# Tuning a minibinder against a DUF488 domain-containing protein

The binder covered a broad surface of its target, a DUF488 domain-containing protein: aromatic and basic side chains in a helical region, neighboring strands and charged loops, and a phenylalanine-bearing C-terminal tail. All structures and binding outcomes here were predicted by computer, not measured.

Target sequence: MSEKLIYTAGTSNRSVEEFIDILKTYNIKTVIDVRSFPASKRFPHFSKDSLDEILKKEGFEYIYLGRELGGFRKGGYEAYMKTEEFKKGIEKLEEIARSSLSLFFCAEKLFFRCHRRFISEMLSERGWKVLHIVEKDRVFEHKQSIIHQKSFDFA

Starting binder sequence: NEELTPEEKKEALAALQYDIRMFLRMLEQEIGGEITEEQAERVAGKMKDLFAIPKSEWEPTEEAQEARDKREELIEEQLDKYSREIKEERNQ

The predicted pose of the binder on its target:
Amino acid sequence: MSEKLIYTAGTSNRSVEEFIDILKTYNIKTVIDVRSFPASKRFPHFSKDSLDEILKKEGFEYIYLGRELGGFRKGGYEAYMKTEEFKKGIEKLEEIARSSLSLFFCAEKLFFRCHRRFISEMLSERGWKVLHIVEKDRVFEHKQSIIHQKSFDFA
Amino acid sequence: NEELTPEEKKEALAALQYDIRMFLRMLEQEIGGEITEEQAERVAGKMKDLFAIPKSEWEPTEEAQEARDKREELIEEQLDKYSREIKEERNQ
Repeated sequence: MSEKLIYTAGTSNRSVEEFIDILKTYNIKTVIDVRSFPASKRFPHFSKDSLDEILKKEGFEYIYLGRELGGFRKGGYEAYMKTEEFKKGIEKLEEIARSSLSLFFCAEKLFFRCHRRFISEMLSERGWKVLHIVEKDRVFEHKQSIIHQKSFDFA
Repeated sequence: NEELTPEEKKEALAALQYDIRMFLRMLEQEIGGEITEEQAERVAGKMKDLFAIPKSEWEPTEEAQEARDKREELIEEQLDKYSREIKEERNQ
């Protein structure tokens, strides 16, 4: 029985060398970019074309899915998740991840701080084991657990 | 500066609740076990301001991204802090 497995991470303020070290550590083959704005003045090597070139030179595949799955959607990402464009983006992500060990990424290190939380929920609902790499030695499995479903009083 | 609408306030509260729950799950994984309700409430209370993102940081600009990055560094520092504190409490 093949297990549906996918990784996710954020670039944060990492160097591209640190990001590649993570990819090698987890034996990632395909890197999927889900950023709506795949350009960075602060980190020019993470701009789409530069990153694509660097990753291919290092033996990774790079695929841009920011058009389909990127954040910063008018009306909110939850509303976007109901669209056919989103559903087609998820299906494409799944197709890629079934063919090779894949990681999808955006800028935020912590998955719940960006749209990756919603992508991860969808993949989990569709039977994927989703692993969030926060640091090289800190990995969090995405779970739809009801543990800590409690509402907190912030008064 | 920007005052939130009633709908935005509800969305911000829901996001805050979600962020706190995810932080607590990361904390439990870090310590290798469940935390008590009292520990969860204490951590949640201390973390709320760090997870409350001002509306200006919702923008897709590089300035907003830099601010979010700094906030994530602080959140991870708190993860390390509370994991150590709770591990010590469990060993007493």

In the 92-residue minibinder, helix 1 lay against target F111, F112 and F140 and joined helix 2 in holding the tail's F152 and F154. Helix 3 crossed the loops around target R42 and E108. Each design was compared with the parent sequence, meaning the best one so far, and mutations were carried forward only when the design improved on it.

## The target's tail and central aromatic patch

Under L13D and R21K in helix 1 and E37S in helix 2, the predicted affinity did not move appreciably. Binder K21 hydrogen-bonded to the backbone of target Q149, replacing arginine's bonds to H148, K150 and S151. S37 lost a salt bridge to target K150, and D13 gave up a glancing contact with F154. These polar links to the tail seemed to tolerate change.

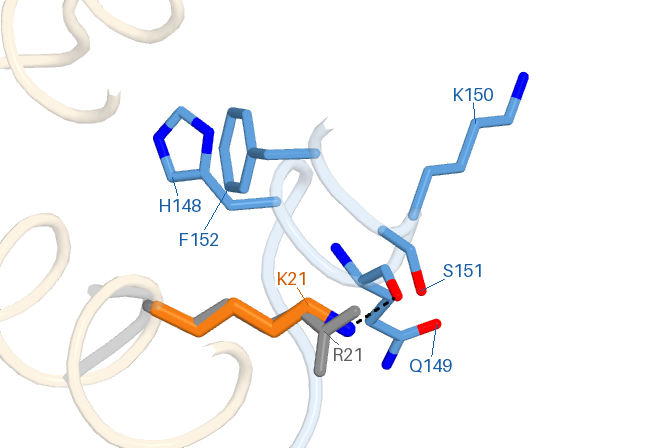
R21K is shown beside target H148 through F152, with the old side chain gray, the new one orange and target residues blue. The close-ups each come from a single predicted structure, whose polar contacts are dashed; the description keeps to bonds found in a majority of the models.

The predicted effect of A40L in helix 2, with E66I and E76D in helix 3, was detrimental. Binder L40 reached beyond target F152 to I147 and K150, and I66 rested against target R42. The shorter D76 kept its salt bridges to target K109 and R138 but no longer leaned on E135. Added contacts did not ensure a better design, and no single mutation could be blamed.

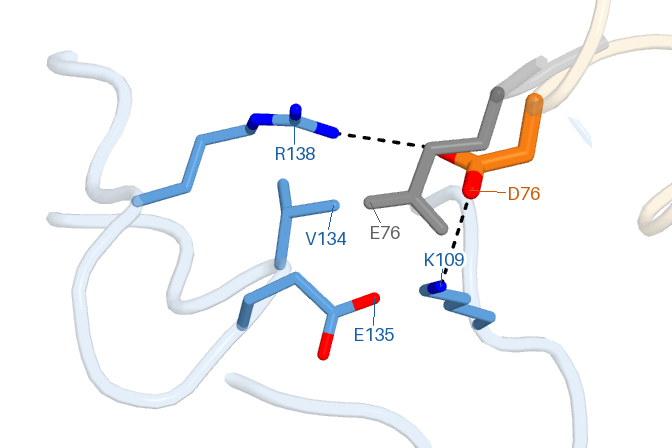
E76D is shown among target K109, V134, E135 and R138.

Within helix 1, D19N did not noticeably alter the predicted affinity. The amide stayed against target F112 but, lacking a charge, lost the salt bridge to R113. That bridge may have contributed little, or new contacts elsewhere may have offset its loss.

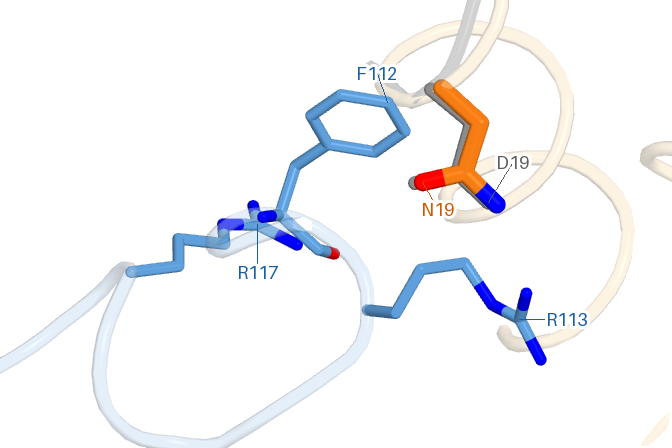
D19N is shown beside target F112, R113 and R117.

Under Q17S in helix 1, with K48R and F51W in helix 2, the modelled affinity moved downward. Binder Q17 had lain against target S151, F152 and F154 and hydrogen-bonded to the F152 backbone, whereas serine hardly reached them. R48 preserved lysine's contacts with target F154, while the bulky W51 lost F112. Either loss could have mattered.

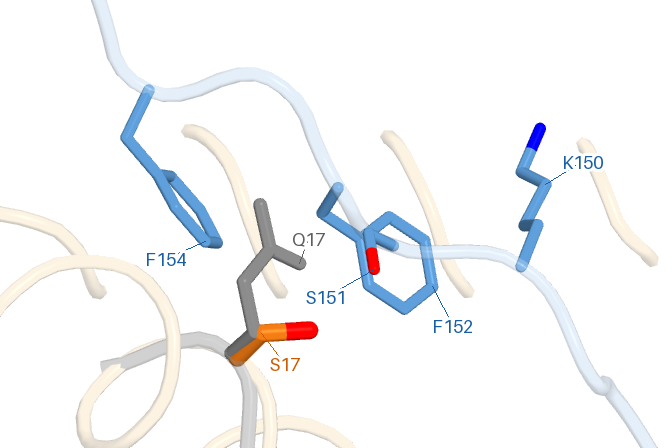
Q17S is shown with target K150, S151, F152 and F154.

The effect of L24I in helix 1 on predicted binding was neutral. Both isomers touched target F152, suggesting that this hydrophobic contact accepted either branching pattern.

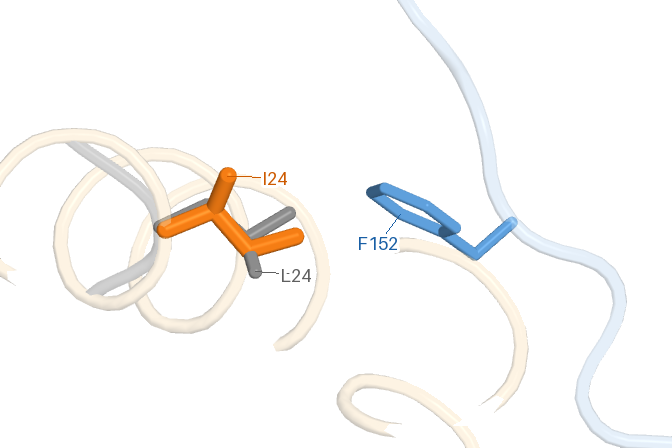
L24I is shown next to target F152.

## The loops around target R42

Together, K48L in helix 2 and E62L and I75R in helix 3 sharply decreased the predicted affinity. In the parent sequence, K48 had hydrogen-bonded to the backbone of target F154, E62 had done so with target K41 and R42, and I75 had covered target L110. The variant could not be placed reliably, so its contacts were unknown. Leucine side chains cannot form those bonds, and arginine suits a nonpolar patch poorly, so any of the mutations might have contributed.

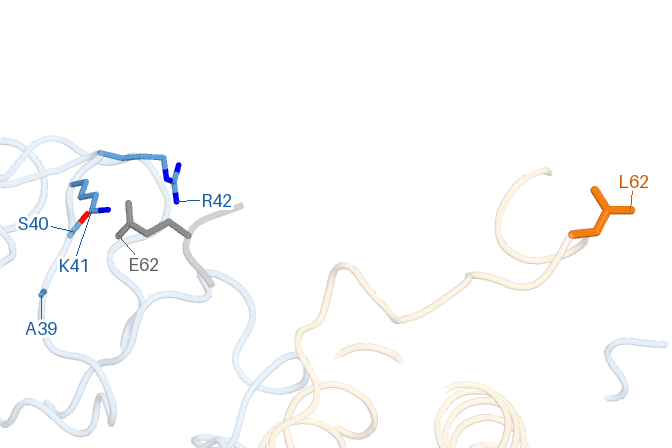
E62L is overlaid on the parent sequence's pose near target A39, S40, K41 and R42.

Under D69Q in helix 3, the computed affinity stayed about level. Aspartate had formed a salt bridge with target R42 while sitting near the like-charged E108. Glutamine instead hydrogen-bonded to R42 and the backbone of target S12, so lost attraction and relieved repulsion may have balanced.

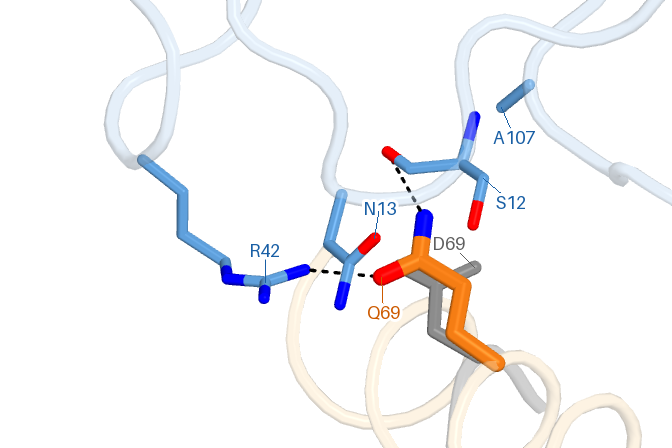
D69Q is shown among target S12, N13, R42 and A107.

The predicted effect of Q65W, also in helix 3, was neutral. Glutamine had touched target A107 and hydrogen-bonded to E108, whereas tryptophan lay against target R42. Binder P60 also lost target F37 and F72 as other contacts formed, apparently an even exchange.

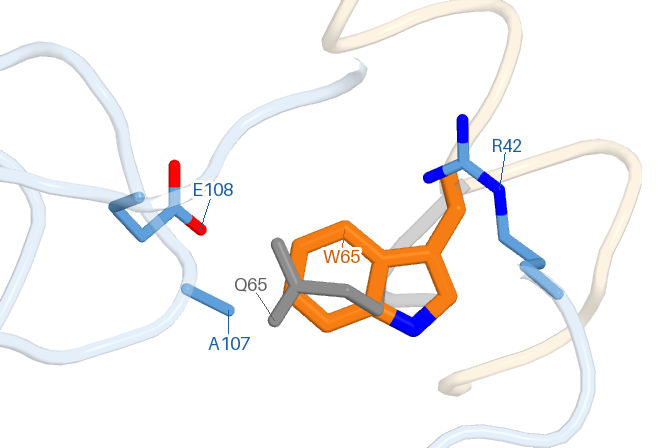
Q65W is shown with target R42, A107 and E108.

## Target E108 to R113 and the neighboring strands

Within helix 2, F51L increased the binder's predicted affinity. Phenylalanine had rested on target F112. With leucine, that contact gave way to a hydrogen bond from the binder backbone to target R113, perhaps because the smaller side chain let the backbone approach. F51L joined the parent sequence.

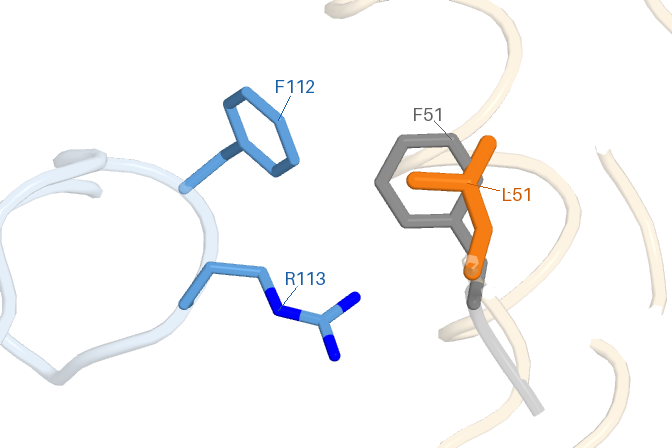
F51L is shown beside target F112 and R113.

Under I35L in a loop, with E72Q and D80E in helix 3, the predicted affinity moved downward. Binder L35 lost target H148, and E80 lost aspartate's salt bridge to R138 despite keeping its charge. Q72 replaced a like-charge encounter with target E108 by a hydrogen bond. The individual effects could not be separated here.

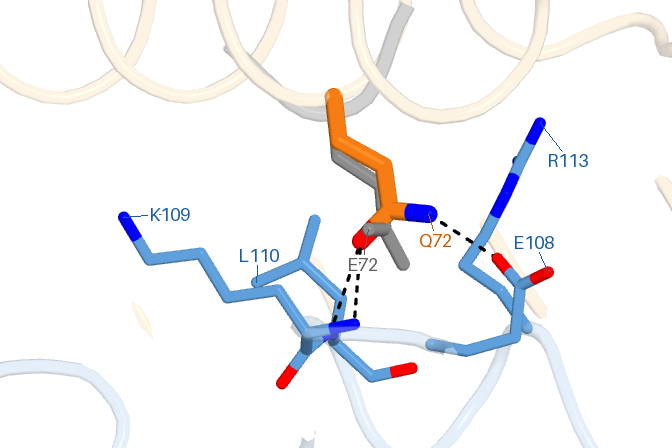
E72Q is shown among target E108, K109, L110 and R113.

The combined effect of R25Q and M26F in helix 1 and D69N in helix 3 on modelled binding was neutral. Binder Q25 added a hydrogen bond to the target K143 backbone, and F26 reached F111 as well as F112 and F140. N69 exchanged the salt bridge with target R42 for a hydrogen bond to N13. Gains and losses may have cancelled.

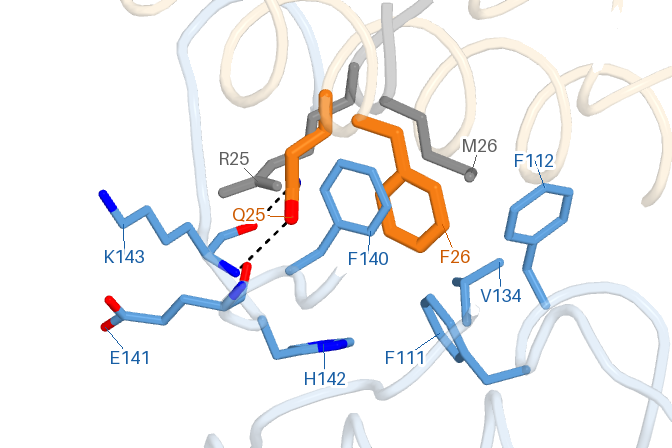
R25Q and M26F are shown near target F111, F112, F140 and K143.

Within helix 1, R25N increased the predicted affinity and was carried forward. Arginine had lain against target K143, while asparagine only grazed E141 and K143. Removing a positive charge beside lysine might have helped, although R25Q had done that too in a design that brought no gain. Binder Y18 acquired a hydrogen bond to target E121, but so had it in neutral designs. The contacts left the improvement largely unexplained.

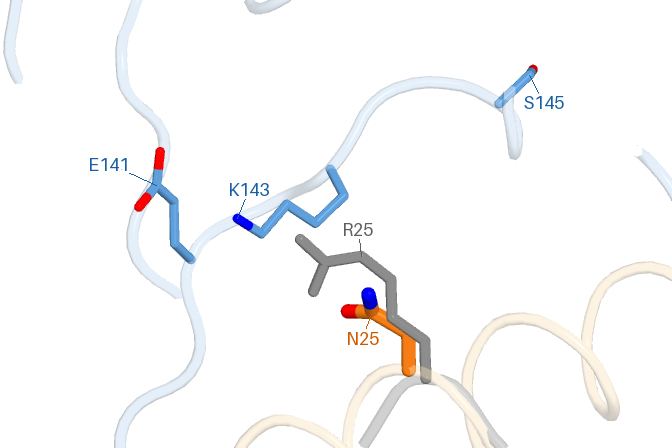
R25N is shown with target E141, K143 and S145.

Under Y18A in helix 1, A52S in a loop and E72A in helix 3, the computed affinity hardly moved. Binder A18 lost tyrosine's contacts with target F112 and E121, and S52 lost a faint touch on R113. A72 still met target L110 but shed both the hydrogen bonds to the K109 and L110 backbone and the like charge near E108. That relief, with new contacts such as binder L51 against target F112, may have compensated.

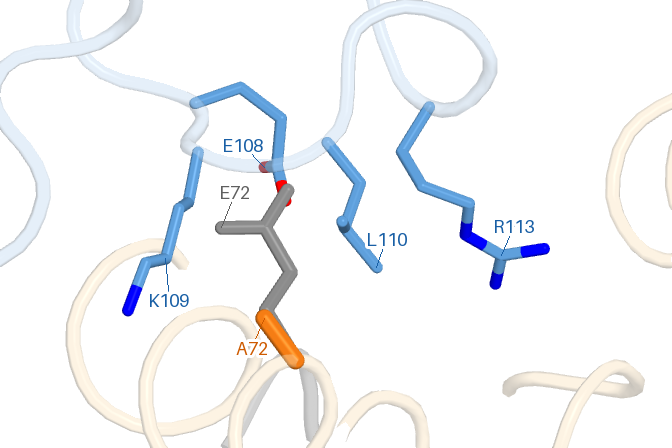
E72A is shown beside target E108, K109, L110 and R113.

The effect of E72Q alone on predicted binding was detrimental. This helix 3 glutamine kept the backbone hydrogen bonds to target K109 and L110 and added a bond to E108, but no longer nestled against K109 or R113. Lost charge alone was an unconvincing explanation, since the design containing E72A had held level.

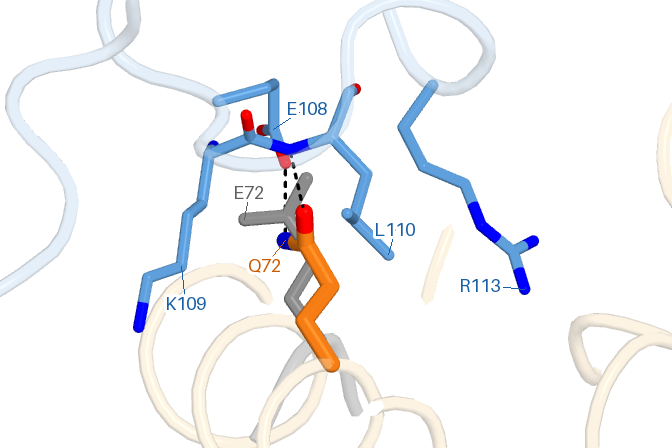
E72Q is shown with target E108, K109, L110 and R113.

Together, D19G in helix 1 and E72Q and E76L in helix 3 increased the predicted affinity, and all entered the parent sequence. Binder G19 gave up salt bridges to target R113 and R117, and Q72 again hydrogen-bonded to E108. Binder E76 had paired with target K109 and R138 while sitting near the acidic E135, whereas leucine settled against K109, L110 and V134. A nonpolar side chain plausibly suited that partly hydrophobic spot. Since E72Q alone had fared worse, the gain probably depended on one or both of its companions, though neither was isolated.

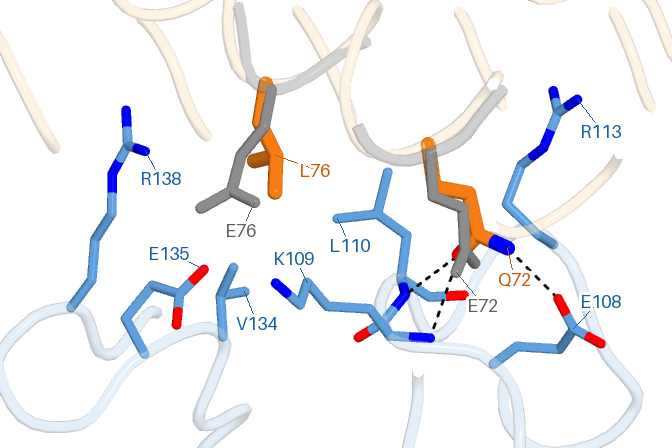
E72Q and E76L are shown among target E108, K109, L110, R113, V134, E135 and R138.

## The binder's second and third helices

Under L51A in helix 2, the modelled affinity stayed about the same. Alanine lost the contact that leucine by then made with target F112 but retained the backbone hydrogen bond to R113. This supported the idea that backbone placement mattered more here than side-chain bulk.

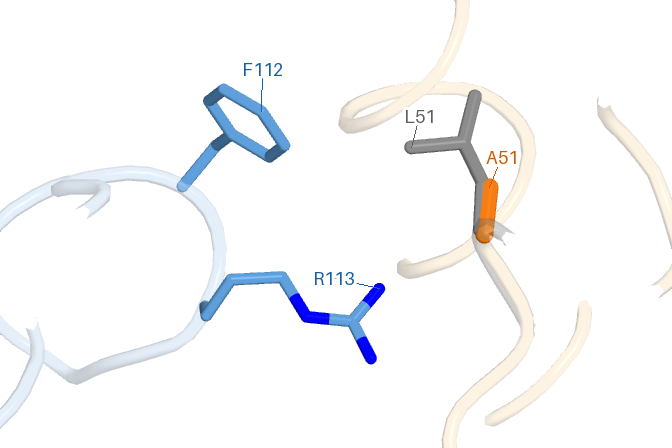
L51A is shown next to target F112 and R113.

The predicted effect of E41S in helix 2, with E66M and D69P in helix 3, was strongly detrimental. Binder S41 lost the salt bridge to target K150, M66 scarcely reached target R42, and P69 exchanged the R42 salt bridge for contact with N13. Because glutamine and asparagine had been tolerated at position 69, helix distortion by proline was a reasonable but unproven suspect.

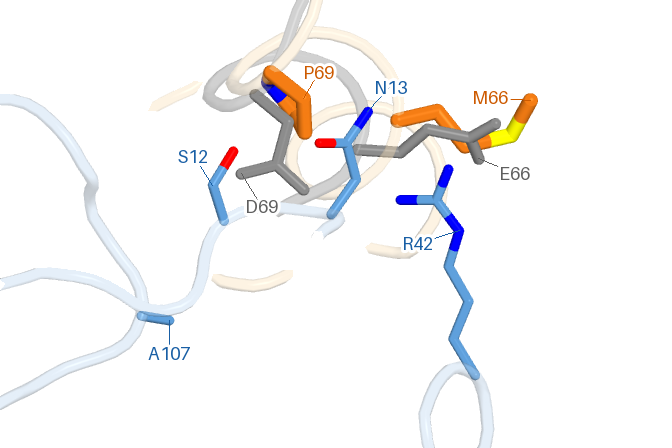
D69P and E66M are shown near target S12, N13, R42 and A107.

## The whole interface

The best design carried D19G, R25N, F51L, E72Q and E76L, and its predicted binding ranked far above that of the starting sequence.

Final binder sequence: NEELTPEEKKEALAALQYGIRMFLNMLEQEIGGEITEEQAERVAGKMKDLLAIPKSEWEPTEEAQEARDKRQELILEQLDKYSREIKEERNQ

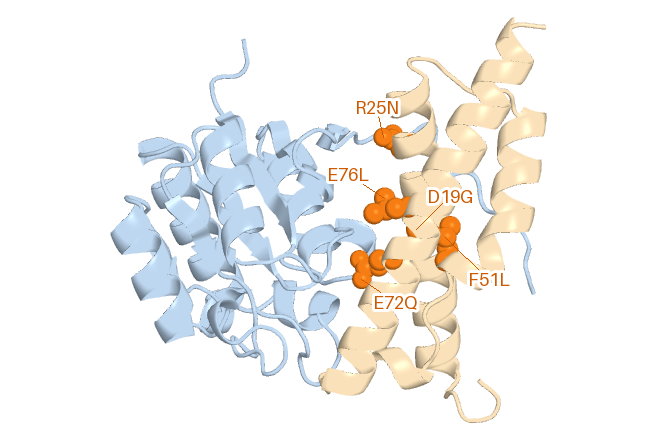
The final complex is shown with the target pale blue, the binder pale orange and side chains that differ from the start as orange spheres.

The predictions favored nonpolar cover for the target's phenylalanines: binder L16, I20 and L24 on the tail's F152 and F154, and M22 and M26 across F111, F112 and F140. Binder Q17 reached the tail backbone, while E62 and D80 engaged target K41 and R138, respectively. These three were replaced only in combinations, all of which fared worse.

Single mutations supported asparagine over arginine at binder position 25 and a modest aliphatic side chain at 51, with its backbone bonded to target R113. Hydrophobic I75 and L76 suited the surface around target L110 in the best design, while Q72 was favored only alongside G19 and L76. The predictions argued against E72Q alone and, less certainly because the mutations came in groups, against a short side chain at 17, tryptophan at 51, a charge at 75 or proline within helix 3.